# Nanobody substitutions against the TonB C-terminal domain

Target, the C-terminal region of a Chitinophaga TonB protein: MNVFTQVDHMPEYPGGKAALAKFLVKNFRYPEQEQFQATFFCRFVIDTTGKVIAAGILNKSLAEWSPAERALVNAVTKMPKWKPGSCAGKVVPVLFVLPLRL

Starting nanobody (VHH): QVQLQESGGGLVQAGGSLRLSCAASGSTFFIDLRGWYRQAPGKQRELLASITRGGSTNYADSVKDRFTISRDNAKNTVYLQINSLKPEDTAVYYCNSRLGVLPGVTLDYWGQGTQVTVSS

Here is the predicted structure of the unmutated complex.
């Protein structure tokens, strides 16, 4: 699958970035009461139907994920369908990197 | 969802003190800025004090030496100690939690407000 990183129109979460932020606040669940002041980079693909696939942590294999990173990936996989990205008038799968401040 | 629950308001004589509390429920993992505001009748809502997750504080000049903001991160609760109260401090006091979840996006959550009335 040919996944794009630069397109004319990036995928859009339904309701925009504010709605995405609210979704993450609602759906991120981590059992330990830990406080980090760090940015985590969650990556995923929005396919041509708007489905979230291939979610993970940027530049890490599954074996390297912390419990917090696993919880972030779990939250991201629960996202509804996005508006897919497009390039030159064609819907294409797009890699999205989502920085999250914990 | 983040919900804010305020307590500690009421009627107090001039020169008195109150301690306002604001407990937050919901996600505690995202970076937040907590604040106290007030709004008197016929006036705009004004920021009184704010405090970061790490404990750095900021105060409005009008209350700088009389009000103290603090937080207990384990209880997800923020306090405002309001001392040497004057009749002009009479207002509805609101707490706020501002979450910076994503770059360029902030989410604001507000309490319902608590009345502070200072009699002369």
């Amino acid at each position: 699958m040919n996944v794009f990183t630069q397109v004319d129109h990036m995928p859009e979460y339904p309701g925009g970035k504010a709605a995405l932020a609210k979704f993450l606040v609602k759906n991120f669940r981590y059992p330990e009461q830990e406080q980090f002041q760090a940015t985590f980079f969650c990556r995923f693909v929005i396919d041509t139907t708007g489905k979230v696939i291939a979610a993970g942590i940027l530049n890490k294999s599954l074996a390297e994920w912390s419990p917090a990173e696993r919880a972030l990936v779990n939250a991201v996989t629960k996202m509804p369908k996005w508006k897919p990205g497009s390039c030159a008038g064609k819907v294409v799968p797009v890699l999205f990197v989502l920085p999250l401040r914990l | 969802q983040v919900q804010l629950q305020e307590s500690g308001g009421g009627l107090v004589q001039a020169g008195g003190s109150l301690r306002l509390s604001c407990a937050a429920s919901g996600s505690t993992f995202f970076i937040d800025l907590r604040g106290w505001y007030r709004q008197a009748p016929g006036k705009q809502r004004e920021l009184l004090a704010s405090i970061t997750r790490g404990g750095s504080t900021n105060y409005a000049d009008s209350v700088k030496d009389r009000f103290t903001i603090s937080r207990d991160n384990a209880k997800n609760t923020v306090y405002l100690q309001i001392n040497s109260l004057k009749p002009e401090d009479t207002a509805v006091y609101y707490c706020n939690s501002r979450l910076g979840v994503l770059p360029g996006v902030t989410l604001d959550y507000w309490g319902q407000g608590t009345q502070v009335t200072v009699s002369s």

The site is largely hydrophobic. It spans a target helix running from Lys17 to Val25, a strand from Leu98 to Arg101, and loop residues including Phe28, Tyr30 and Leu102. The starting binder's CDR3 lies against the helix and strand, while CDR1 covers the end of the helix and the loops. Numbering is sequential along each chain, with no antibody scheme applied.

Every structure and reported effect here is a computational prediction, not a measurement. Each round modifies the current lead, initially the starting nanobody, and is compared with it.

## Round 1: Leu99Phe/Pro103Tyr/Val105Ser

Leu99Phe/Pro103Tyr/Val105Ser scores far below the starting design, which remains the lead. There, binder Leu99 rests on target Val25, Val105 meets target Lys17, and Pro103 lies against target Pro99 while its backbone hydrogen-bonds to Lys17. The variant has no reliable pose, so the loss cannot be traced to one change.

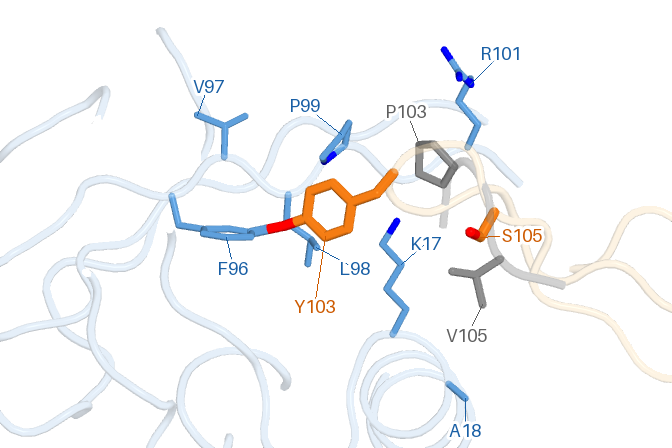
Pro103Tyr and Val105Ser near target Lys17, Leu98 and Pro99, with old side chains gray, new ones orange and target residues blue. Throughout, dashed lines are the polar contacts of just the one model drawn; a bond that most other predictions lack is treated as absent in the text.

## Round 2: Ser27Ile/Gly104Gln/Val105Ile

Ser27Ile/Gly104Gln/Val105Ile is expected to reduce affinity and is dropped. In the lead, binder Ser27 touches target Val25 and Val105 touches target Lys17, while Gly104 has no lasting contact. All three replacements add bulk, which may crowd the loops, but the variant's placement is too uncertain to tell.

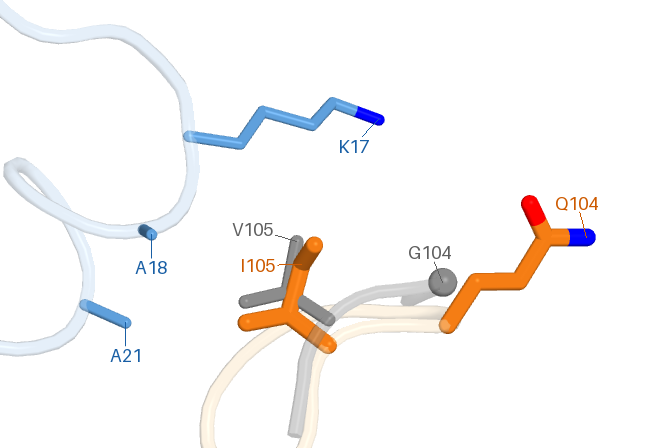
Val105Ile and Gly104Gln beside target Lys17, Ala18 and Ala21.

## Round 3: Leu99Phe/Leu102Lys/Pro103Thr

The combination Leu99Phe/Leu102Lys/Pro103Thr is predicted to be very harmful, and no dependable pose emerges. Binder Leu102 normally sits among target Leu20, Ala21 and Leu98, where a lysine charge would probably be costly to bury. The binder's contacts from Leu99 to target Val25 and from Pro103 to target Pro99 could also be disturbed.

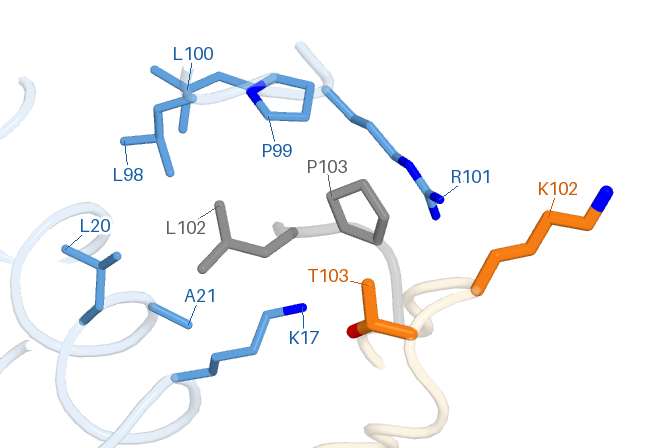
Leu102Lys and Pro103Thr overlaid on the lead's pose, with target Leu20, Ala21, Leu98 and Pro99.

## Round 4: Ile31Leu/Gly104Tyr/Val105Ala

Ile31Leu/Gly104Tyr/Val105Ala scores far below the lead and cannot be placed with confidence. Binder Ile31 only grazes target Arg101 and Leu102 in the lead, and Gly104 has no regular partner. Alanine may be too short to preserve the contact of binder Val105 with target Lys17, or tyrosine may strain CDR3.

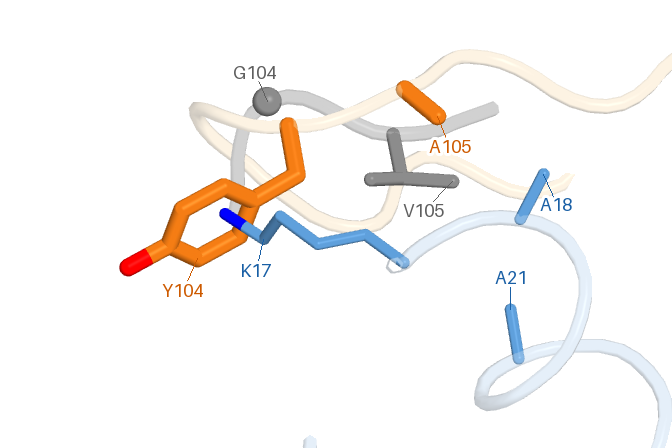
Gly104Tyr and Val105Ala superimposed on the lead's pose, near target Lys17, Ala18 and Ala21.

## Round 5: Phe29Leu

Phe29Leu is expected to enhance affinity and becomes the current lead. Binder residue 29 lies against target Phe28 and Tyr30 both before and after, so the contacts alone do not explain the gain. A smaller, more flexible hydrophobic side chain may fit these two rings more easily.

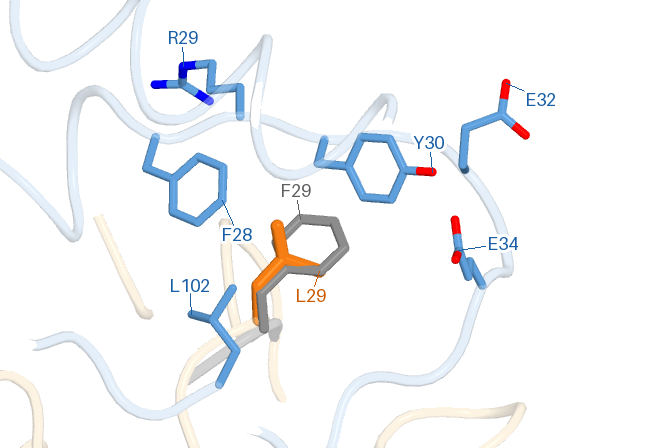
Phe29Leu beside target Phe28, Arg29 and Tyr30.

## Round 6: Ile31Leu/Asp32Tyr/Arg53Pro

Ile31Leu/Asp32Tyr/Arg53Pro scores below the current lead and is not kept. The binder shifts, and two previously unengaged positions find partners: Tyr32 meets target Tyr30, Phe36 and Leu102, and Pro53 meets Phe36. Binder Ser27 and Thr28 also gain hydrogen bonds to the target backbone.

However, binder residue 31 loses its packing against target Arg101 and Leu102, binder Phe30 leaves target Leu24 and Phe28, and binder Leu29 trades target Tyr30 for Val25. The new contacts apparently fail to make up for those lost.

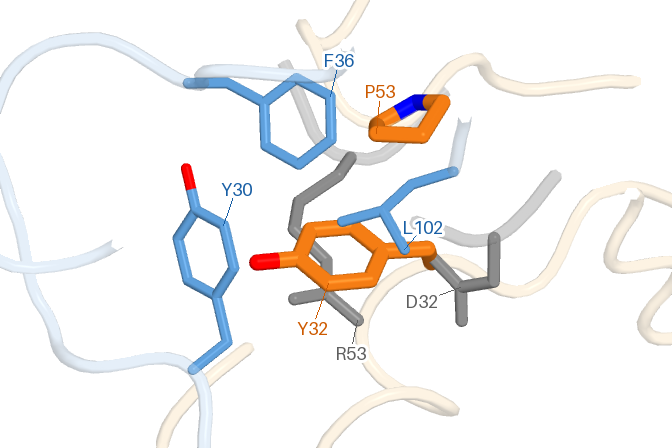
Asp32Tyr and Arg53Pro with target Tyr30, Phe36 and Leu102, the previous binder overlaid on the new pose.

## Round 7: Ile31Thr

Ile31Thr is predicted to be harmless, scoring about level with the current lead, which stays in place. The smaller, more polar threonine keeps the contact with target Arg101 but gives up target Leu102. That hydrophobic contact seems to contribute little in this pose.

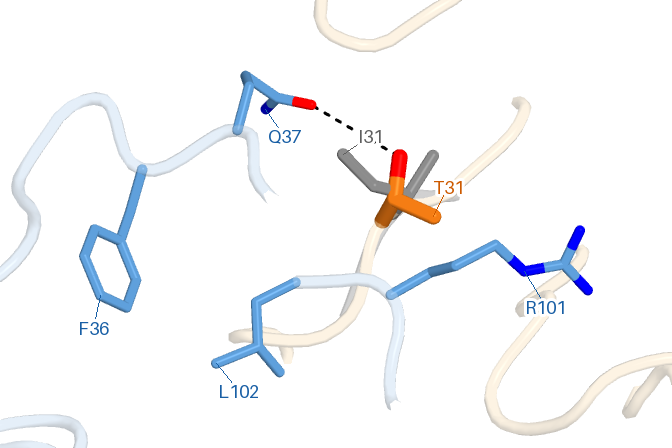
Ile31Thr near target Phe36, Arg101 and Leu102.

## Round 8: Ser27Phe/Leu102Asn/Tyr109Phe

A large reduction in affinity is expected from Ser27Phe/Leu102Asn/Tyr109Phe, which yields no trustworthy pose. Binder Ser27 and Tyr109 only brush the target in the lead, whereas binder Leu102 nestles among target Leu20, Ala21, Leu98 and Leu100. A polar amide in that nonpolar patch is the likeliest cause, though it is not tested alone.

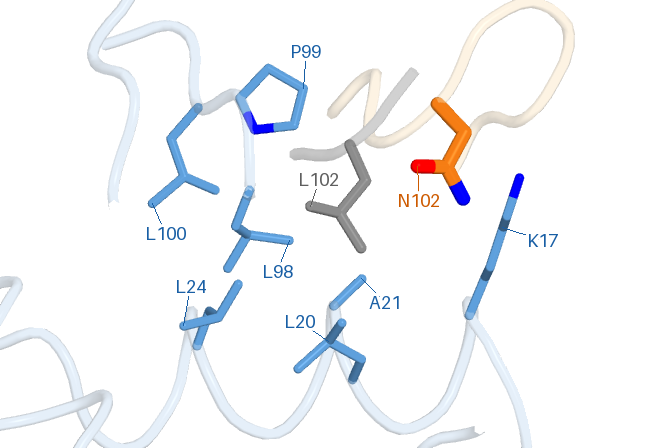
Leu102Asn laid over the lead's pose, among target Leu20, Ala21, Leu98 and Leu100.

## Round 9: Phe30Leu/Leu99Pro/Tyr109Met

Phe30Leu/Leu99Pro/Tyr109Met scores far below the current lead, with no clear binding mode. Binder Phe30 spans target Leu24, Val25, Phe28 and Leu102, an area leucine may not cover. Proline could distort CDR3 where binder Leu99 meets target Val25, a residue that binder Tyr109 hardly reaches.

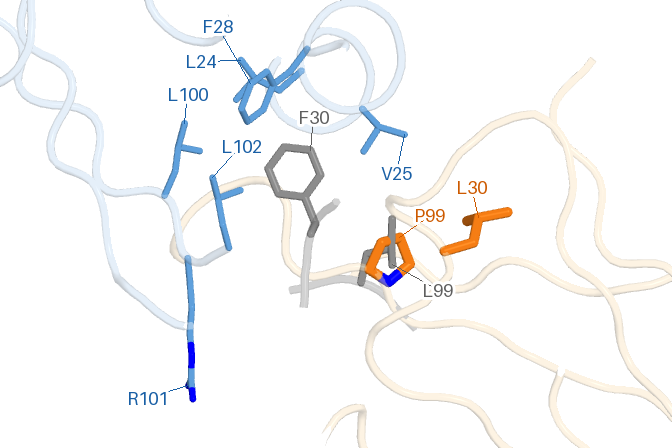
Phe30Leu and Leu99Pro overlaid on the lead's pose, with target Leu24, Val25, Phe28 and Leu102.

## Round 10: Leu107Phe

Leu107Phe alone is predicted to be very harmful. Binder Leu107 fits against Ala21 and Lys22 on the target helix, and with phenylalanine the complex is no longer modelled confidently. Both residues are hydrophobic, so size or shape probably matters: a rigid ring may not fit this close to the helix.

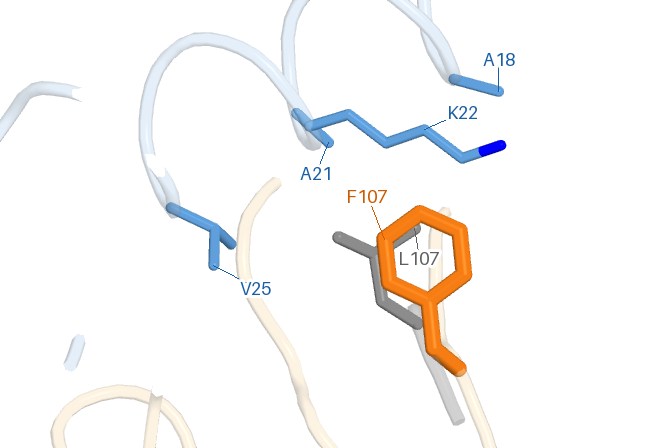
Leu107Phe beside target Ala18, Ala21, Lys22 and Val25.

## Round 11: Leu29Ile/Ile31Leu/Gly104Tyr

With Leu29Ile/Ile31Leu/Gly104Tyr, the design scores far below the current lead and has no settled pose. The CDR1 changes alter only side-chain branching, where binder Leu29 meets target Phe28 and Tyr30 and binder Ile31 meets target Arg101 and Leu102. Replacing the noncontacting Gly104 is chemically more drastic and, as in round 4, may strain CDR3.

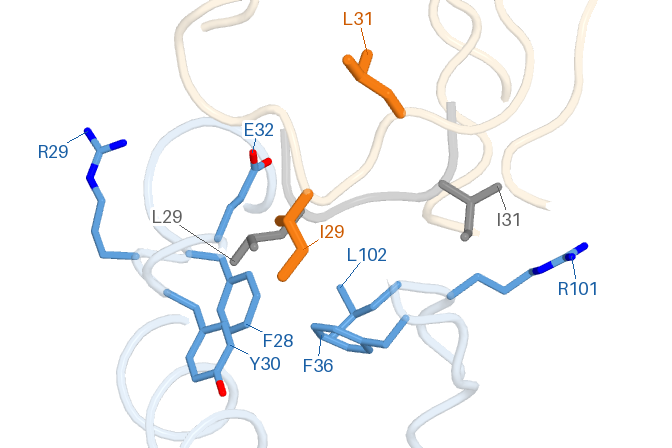
Leu29Ile and Ile31Leu near target Phe28, Tyr30, Arg101 and Leu102.

## Round 12: Leu29Glu/Val101Tyr/Leu102Phe

Leu29Glu/Val101Tyr/Leu102Phe is expected to reduce affinity sharply, and its pose is unresolved. Glutamate brings a charge to the binder position facing target Phe28 and Tyr30. Two large rings also replace binder Val101, which lies on target Ala21 and Leu24, and binder Leu102, which sits between helix and strand. Either charge or crowding could be responsible.

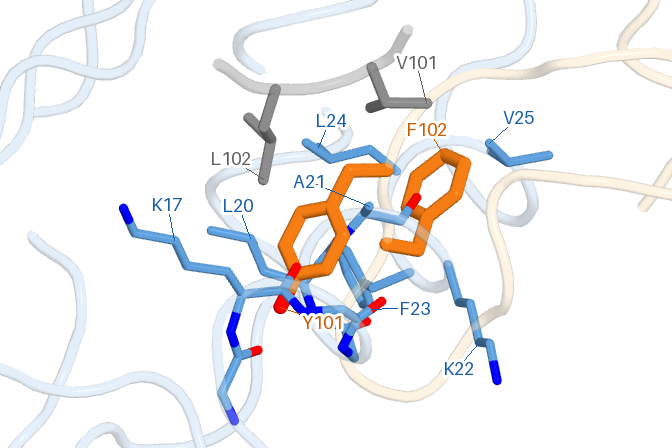
Leu102Phe and Val101Tyr superimposed on the lead's pose, along target Leu20, Ala21 and Leu24.

## Round 13: Leu29Phe/Ile31Leu/Leu99Ser

Leu29Phe/Ile31Leu/Leu99Ser is predicted to be strongly harmful and gives no credible pose. It reverses the helpful round 5 substitution beside target Phe28 and Tyr30, and reshapes the binder side chain facing target Arg101 and Leu102. Small, polar serine is also probably a poor replacement for binder Leu99 against target Val25.

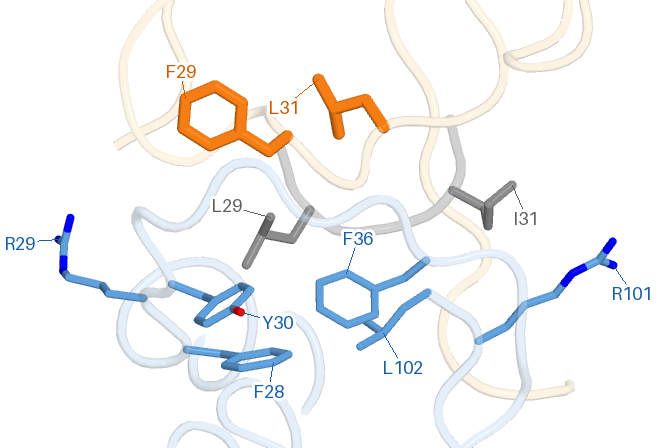
Leu29Phe and Ile31Leu laid over the lead's pose, with target Phe28, Tyr30, Arg101 and Leu102.

## Round 14: Arg53Pro/Leu99Phe/Val101Ala

Arg53Pro/Leu99Phe/Val101Ala scores above the current lead and replaces it. The pose shifts, and binder Phe99 covers target Ala21 and Leu24 as well as Val25. Binder residue 101, now alanine, leaves Ala21 and Leu24 for target Leu100 and Leu102 and forms a backbone-to-backbone hydrogen bond with target Arg101. Binder Pro53 reaches target Phe36 and Leu102, where arginine had no lasting contact.

In CDR1, Thr28 hydrogen-bonds to the backbone of target Val25, Phe30 exchanges target Leu24 for Tyr30, and Leu29 leaves target Phe28 and Tyr30. Shrinking binder residue 101 may make room for Phe99, which appeared beside valine in the low-scoring rounds 1 and 3, but no substitution here is isolated.

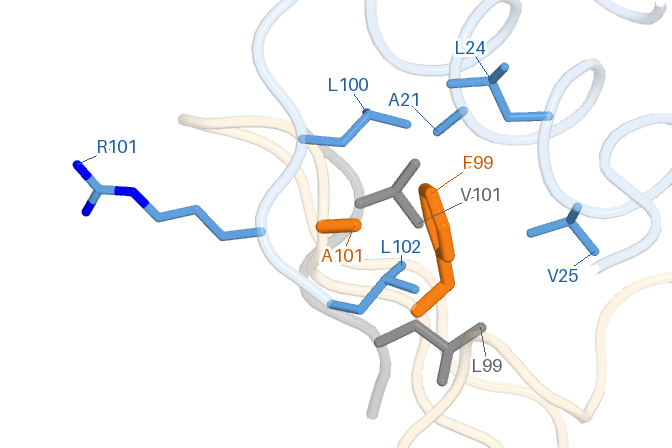
Val101Ala and Leu99Phe with target Ala21, Leu24, Val25, Leu100, Arg101 and Leu102.

## Round 15: Gly104Tyr

On its own, Gly104Tyr is expected to reduce affinity, so glycine stays. The tyrosine only skims target Lys17, while neighboring binder Pro103 loses its contact with target Pro99. Glycine makes no consistent contact itself but may allow the backbone shape that positions Pro103, which would also fit rounds 2, 4 and 11.

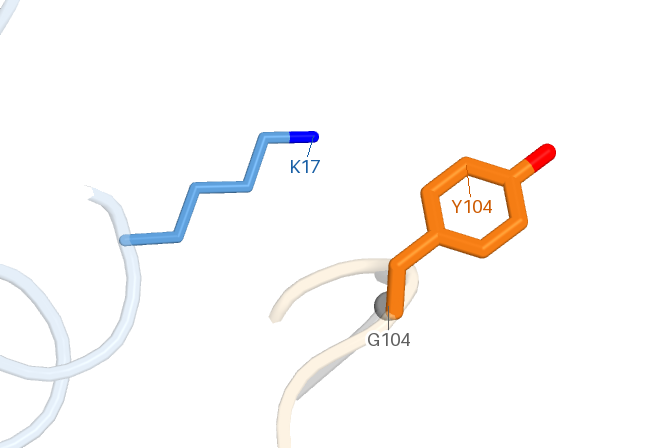
Gly104Tyr beside target Lys17.

## Round 16: Ile31Leu/Asp32Tyr/Gly100Ser

Ile31Leu/Asp32Tyr/Gly100Ser is predicted to be helpful and becomes the current lead. Binder Leu31 retains target Phe28, Tyr30 and Leu102, the partners isoleucine has after round 14. Tyr32 packs against target Val25, where aspartate had no partner, and Ser100 loses glycine's faint contact with target Arg101.

Binder Phe30, Ala101 and Leu107 add contacts with target Phe36, Arg101 and Val25, respectively, while Thr28 loses its hydrogen bonds and Phe99 leaves target Leu24. Broader nonpolar packing may explain the gain. Ile31Leu/Asp32Tyr also appears in the lower-scoring round 6, so its value probably depends on the pose and accompanying substitutions.

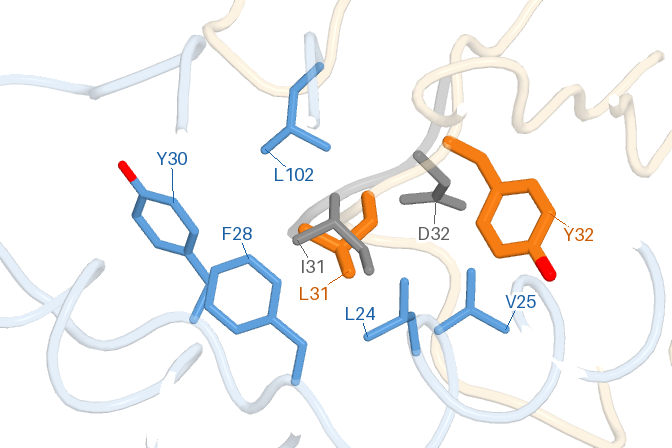
Ile31Leu and Asp32Tyr near target Val25, Phe28, Tyr30 and Leu102.

## Final design

The best design carries Phe29Leu/Ile31Leu/Asp32Tyr/Arg53Pro/Leu99Phe/Gly100Ser/Val101Ala, from rounds 5, 14 and 16. It scores far above the starting nanobody, and its interface is predicted with confidence.

Final sequence: QVQLQESGGGLVQAGGSLRLSCAASGSTLFLYLRGWYRQAPGKQRELLASITPGGSTNYADSVKDRFTISRDNAKNTVYLQINSLKPEDTAVYYCNSRFSALPGVTLDYWGQGTQVTVSS

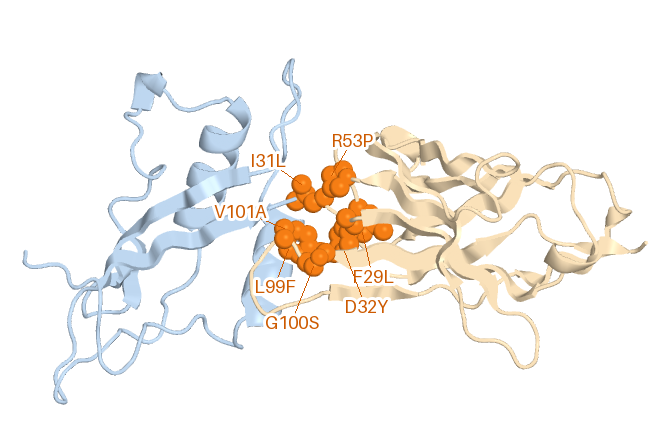
The whole final complex, with the target pale blue, the binder pale orange and side chains that differ from the start as orange spheres.

## What the target wants from a binder

The predictions favor hydrophobic side chains matched in size to the surface. In CDR3, binder Leu102 bridges the target helix and strand, contacting Leu20, Ala21, Leu24, Leu98 and Leu100. Binder Phe99, Val105 and Leu107 cover the helix around target Ala21. Small Ala101 lies along the strand, hydrogen-bonded to the backbone of target Arg101, and binder Pro103, with Gly104 beside it, rests on target Pro99.

At the target loops, the models favor aromatic or aliphatic partners: binder Phe30 on Tyr30 and Phe36, binder Leu31 on Phe28, Tyr30 and Leu102, and binder Pro53 on Phe36. Binder Tyr32 adds a ring against target Val25.

The clearest things to avoid, each tested alone, are phenylalanine at binder position 107 and tyrosine at 104. The predictions also disfavor charged, polar or aromatic replacements for binder Leu102, and changes to Phe30, Pro103 or Val105, though that evidence comes only from combined substitutions.